Biochemist: The target is a VOC family protein from Jeotgalibacillus: MKLKMLTIFVTDFERAISFYRDLLDWKLLEQDDYHLAFNAFGTEVHCYLAEKNTSPGDYSNEARTVFVFEVNDIDQKMHEMLEKDITFLHTKPNQNSFSKYAAFVDPFGNVHEICEMLKTP

The starting minibinder is: SGYSDEEVRRAVRTVQEWSPDPNDDEELKVLNAAATLAQILGRRLTPEERERARRRAREIFAEMARAAQ

Computed backbone of the complex, before any changes:
């Protein structure tokens, strides 16, 4: 099997379009009463309705899946996203052996990350 | 404005809880507090509301830093 698409559960399609299309610049490909389809800079992402929002919980300390989106300059991108009222779970990028990264939250409590890949020595 | 001082304090406490590292970028903490306020309110801030919230958050972070001495 191969990864075909990503799925995000949301509680409101208009709020999801406002966030993912209008704030994150994803392209809305399809909308009907039951789902949204986006192109997130080459990745297909679908949204389906859920009855309740979630919360970021104890992010990184609970087992969960997190989508990671690459950016060129994480400090600049984080600043731009904060200007758009997007909440981060970090006040500065974290770093591991291969990337800088920071977690942000959508209006429904879904956690995603942005990352900047470190240059290979 | 459309929010109270207590709502700003709640946003500041939330940001401090997530990122207590003393080496944190103070400007990003202030920006994140205003963004968190918008999430608490369930709406976007106007530019004027955002600047006011950032100014107030900066004051509250300074109060917390003194109280931690």
């Amino acid at each position: 099997m191969k990864l075909k698409m990503l799925t995000i559960f949301v509680t409101d399609f208009e709020r999801a379009i406002s966030f993912y299309r209008d704030l994150l610049d994803w392209k809305l490909l399809e909308q009907d009463d039951y789902h949204l389809a986006f192109n997130a800079f080459g990745t297909e992402v679908h949204c389906y309705l859920a009855e309740k929002n979630t919360s970021p919980g104890d992010y990184s300390n609970e087992a969960r899946t997190v989508f990671v989106f690459e950016v060129n300059d994480i400090d600049q991108k984080m600043h731009e996203m904060l200007e758009k009222d997007i909440t981060f779970l970090h006040t500065k990028p974290n770093q591991n052996s291969f990337s800088k990264y920071a977690a942000f939250v959508d209006p429904f409590g879904n956690v995603h990350e942005i990352c900047e890949m470190l240059k290979t020595p | 404005s459309g929010y109270s001082d207590e709502e700003v304090r709640r946003a500041v406490r939330t940001v401090q809880e997530w990122s207590p590292d003393p080496n944190d970028d103070e400007e990003l903490k202030v920006l994140n507090a205003a963004a968190t306020l918008a999430q608490i309110l369930g709406r976007r801030l106007t530019p004027e509301e955002r600047e006011r919230a950032r100014r107030r958050a900066r004051e509250i972070f300074a109060e917390m830093a003194r109280a931690a001495q």

Structural biologist: The structures and outcomes here all come from computation, so they are plausible predictions that have not been measured.

Biochemist: The first round changes the binder by L31V. Does that cost us any predicted binding?

Structural biologist: Yes, some is lost. L31, in helix 2, rests against the target's H79 and L82. With valine there is no reliable pose, so I can only infer that the shorter side chain falls short of them.

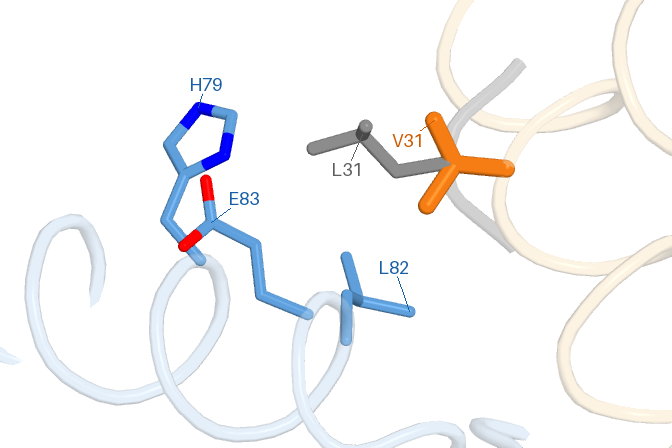
L31V near target H79, L82 and E83, with the old side chain gray, the new one orange and target residues blue. Dashes in these pictures mark polar contacts in a single prediction; the text counts only contacts that most of the models share.

Biochemist: Is the R50L variant predicted to be a stronger or weaker binder than the best design so far?

Structural biologist: Much weaker. R50, in helix 3, forms a salt bridge with the target's D85. Leucine has no charge to offer that carboxylate, and the model finds no convincing placement for the variant.

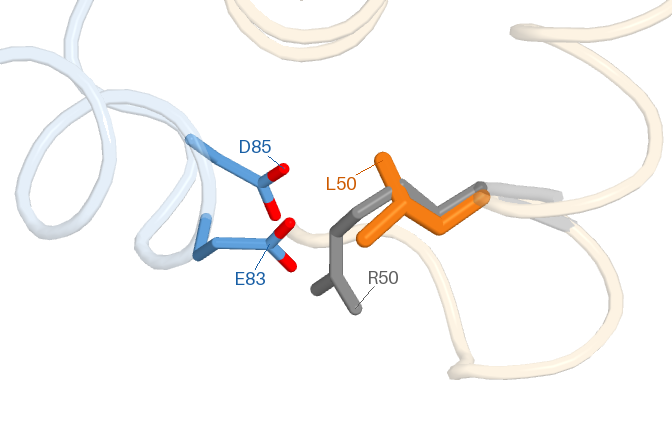
R50L near target E83 and D85, with the variant laid onto the earlier design's pose.

Biochemist: Would L28H be expected to bind less or more avidly?

Structural biologist: Less avidly. L28, in helix 2, lies against the target's T91 and K92. A polar, rigid ring may suit that spot less than an aliphatic chain, though the new pose is too uncertain to tell.

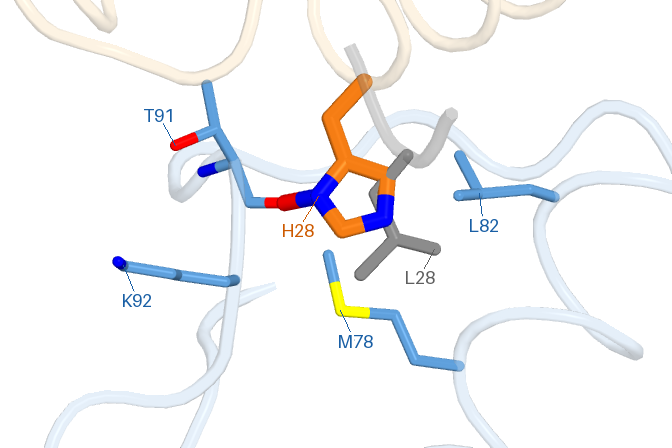
L28H near target M78, L82, T91 and K92.

Biochemist: Does W18F cost anything in modelled binding?

Structural biologist: No, it gains, and we carry it forward. In helix 1, tryptophan touches the target's T87, F88 and L89, whereas phenylalanine keeps only L89 of these. The binder's R44 gains a hydrogen bond to the backbone of target E83, while its D24 stops leaning on T91. Perhaps the smaller ring lets the binder settle differently, but the contacts don't clearly explain the gain.

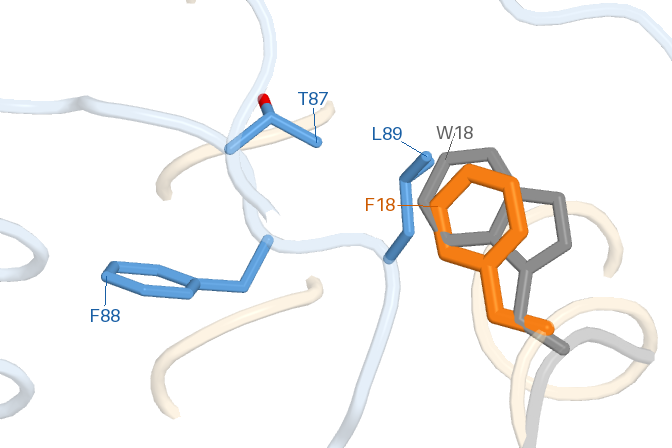
W18F near target T87, F88 and L89.

Biochemist: Is S19N stronger or weaker in the prediction than the W18F design?

Structural biologist: Neither, about on par, so serine stays. S19, in the loop after helix 1, touches and hydrogen-bonds to the target's T91. Asparagine sits against H90 instead, apparently an even trade.

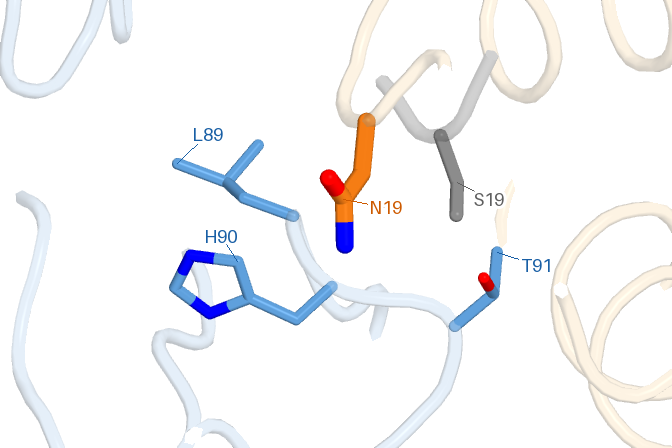
S19N near target L89, H90 and T91.

Biochemist: Should we expect S19D+L28M to bind less or more avidly?

Structural biologist: More avidly, and both changes join W18F. D19 hydrogen-bonds to the target's T91, including its backbone. M28 gives up leucine's contact with K92, keeps T91 and reaches H79 and L82, as a long, flexible, nonpolar chain can. Either change could be responsible, since they arrive together.

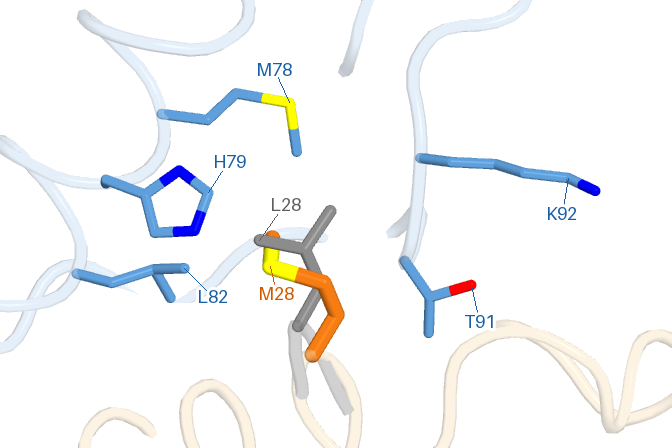
L28M near target M78, H79, L82, T91 and K92.

Biochemist: Does M28T carry a cost in computed binding?

Structural biologist: Yes, a large one. Methionine spans from the target's H79 and L82 to T91, and the threonine variant has no trustworthy pose. Threonine is probably too short for that gap, and its branched shape is also less comfortable in a helix.

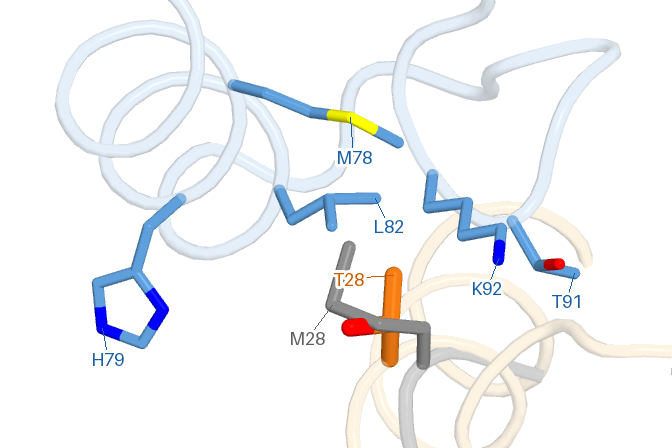
M28T near target M78, H79, L82, T91 and K92.

Biochemist: Does N32H come out as a stronger or weaker predicted binder?

Structural biologist: Far weaker. N32, in helix 2, nestles against the target's L82 and F88 and hydrogen-bonds to the F88 backbone. The histidine ring may not fit there, but without a dependable pose that remains a guess.

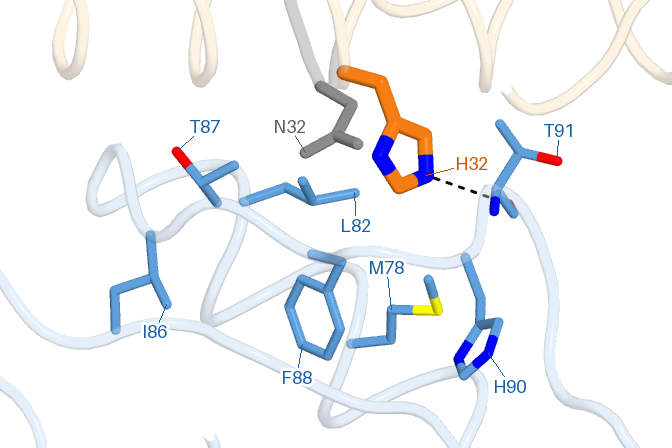
N32H near target L82, T87, F88 and T91.

Biochemist: And R50H: less or more avid in the model?

Structural biologist: Much less avid. Histidine hydrogen-bonds to the target's D85 in place of arginine's salt bridge. The binder's R54 also loses its salt bridge to E83, and M28 leaves H79 as L31 picks it up. A shorter, mostly neutral side chain seems a poor substitute beside these acids.

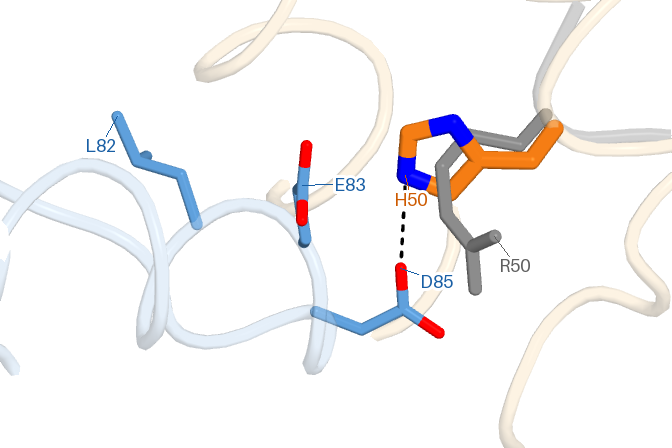
R50H near target L82, E83 and D85.

Biochemist: Do we give up any predicted binding with D24M+R54A?

Structural biologist: Yes, a great deal. The binder's loop residue D24 only grazes the target's K92, and methionine there settles on T91. In helix 3, alanine removes R54's salt bridge to E83. The binder's R44 adds contacts with D85 and the K84 backbone, evidently too little to compensate. I suspect the lost salt bridge, but this round can't separate the changes.

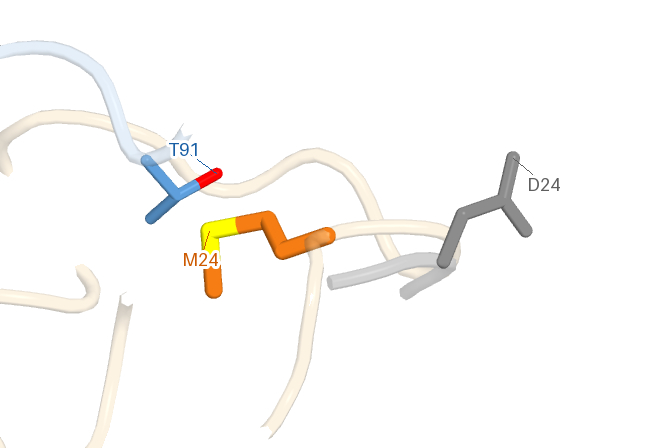
D24M near target T91, with the old binder laid onto the new pose.

Biochemist: Is G42Q expected to be stronger or weaker than the best design so far?

Structural biologist: Much weaker, and its placement is uncertain. G42, in the loop after helix 2, only brushes the target's R15, so contacts explain little. Glycine allows backbone angles that other residues resist, and the turn leading to the binder's R44 and L45 may need them.

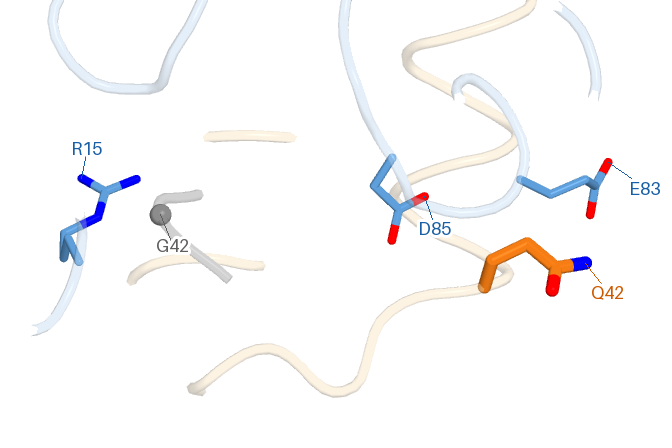
G42Q near target R15, E83 and D85, with the variant laid onto the earlier design's pose.

Biochemist: Does the model have N32I binding less or more avidly?

Structural biologist: More avidly, so it joins W18F+S19D+L28M. Isoleucine gives up asparagine's hydrogen bond to the target's F88 backbone, but stays against L82 and F88, adds T91, and hydrogen-bonds to T87 through its own backbone. The binder's F18 trades P56 for H90, and A35 gains T87. The hydrogen bonds from D19 to the T91 backbone and from Q39 to T87 disappear. I infer that this greasy patch suits an aliphatic side chain better than an amide or histidine's ring.

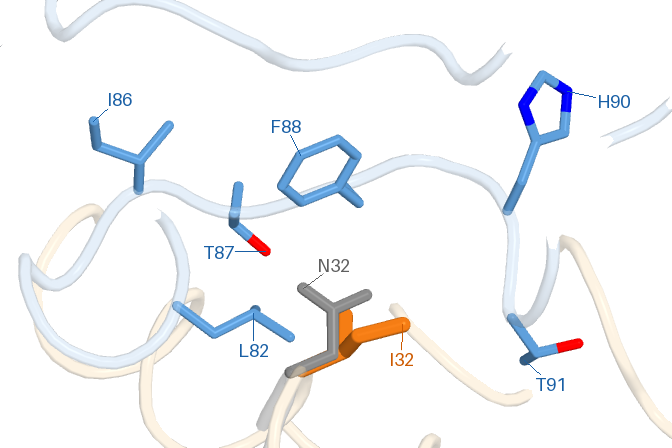
N32I near target L82, T87, F88 and T91.

Biochemist: Does M28S cost us predicted binding against that design?

Structural biologist: Yes, binding drops. Serine still touches the target's T91 but misses H79 and L82, and the binder's I32 comes away from F88. Along with the threonine and histidine results, this suggests that position 28 needs both reach and nonpolar character.

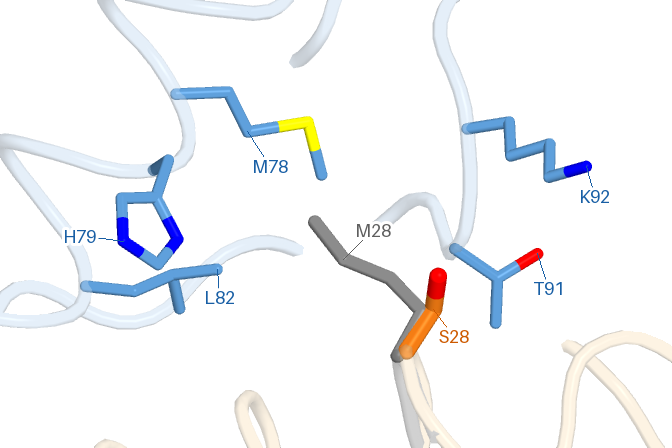
M28S near target M78, H79, L82, T91 and K92.

Biochemist: Stronger or weaker for R50A, as computed?

Structural biologist: Weaker. The salt bridge to the target's D85 goes, and alanine makes no lasting contact. The binder's L31 also loses its hold on L82, L45 its packing on D85, and I32 its backbone hydrogen bond to T87. Leucine, histidine and alanine all fall short here, which points to arginine's charge and length.

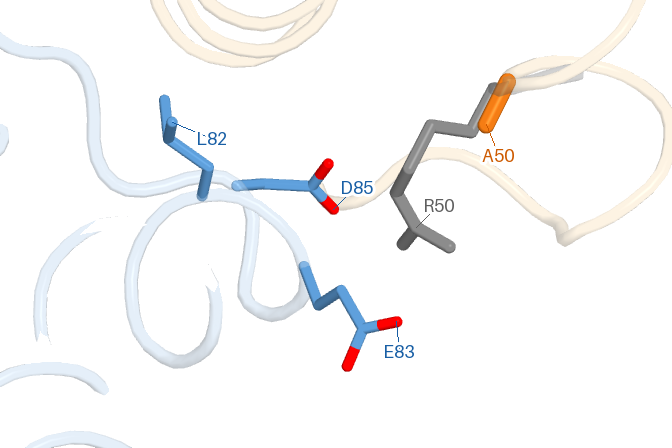
R50A near target L82, E83 and D85.

Biochemist: Is D25V+R44P predicted to bind less or more avidly?

Structural biologist: Far less avidly. Both are binder loop positions. D25 touches and hydrogen-bonds to the target's T91, whereas valine merely skims T91 and K92. R44 forms a salt bridge with D85, lies along K84 and hydrogen-bonds to the E83 backbone, whereas proline hardly reaches D85. Each change removes polar contacts, so I can't divide the blame.

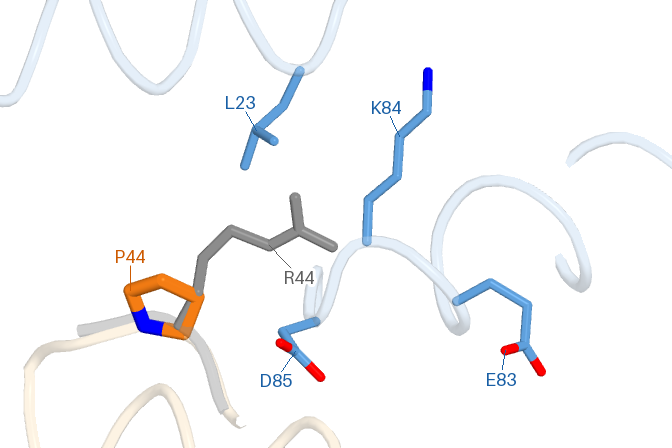
R44P near target L23, E83, K84 and D85.

Biochemist: Is there a cost in modelled binding for F18E?

Structural biologist: Yes, binding falls. F18 sits against the target's L89 and H90, while glutamate scarcely meets L89, and the binder's I32 loses its backbone hydrogen bond to T87. A carboxylate is probably a poor partner for leucine's nonpolar surface.

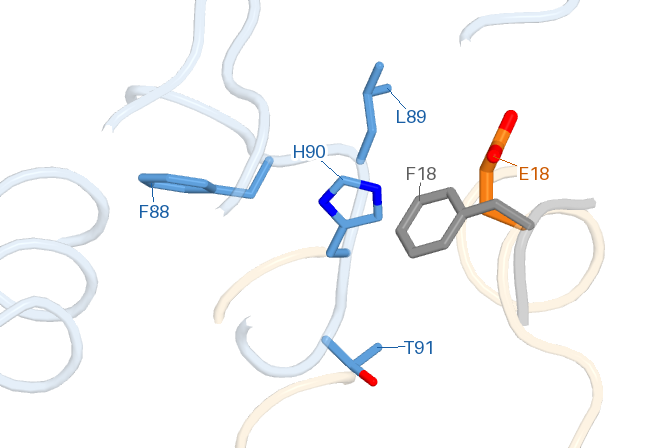
F18E near target F88, L89, H90 and T91.

Biochemist: Which design is best overall?

Structural biologist: The one carrying W18F+S19D+L28M+N32I. It is predicted to bind far better than the start, with a confidently modelled interface. Its sequence is: SGYSDEEVRRAVRTVQEFDPDPNDDEEMKVLIAAATLAQILGRRLTPEERERARRRAREIFAEMARAAQ

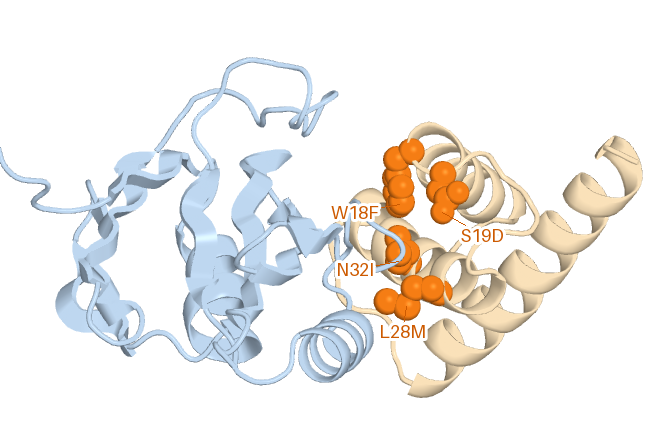
The whole final complex, with the target pale blue, the binder pale orange and side chains that differ from the start as orange spheres.

Biochemist: So what does this target want from a binder?

Structural biologist: The predictions favor nonpolar side chains from helix 2 across the target's H79, L82, F88 and T91: a long one such as methionine at 28, leucine over valine at 31, and isoleucine at 32. At binder position 18, they prefer phenylalanine, lying against L89 and H90, to tryptophan or glutamate.

They also favor positive charge facing the target's E83 and D85. The case is clearest for the binder's R50, since R44 and R54 change only alongside other positions. The binder's D19 and D25 hydrogen-bond to T91, though neither aspartate is tested alone.

What they suggest avoiding is short or polar side chains at 28, histidine at 32, glutamine in place of the loop glycine at 42, and the loss of the arginines that meet the target's acids.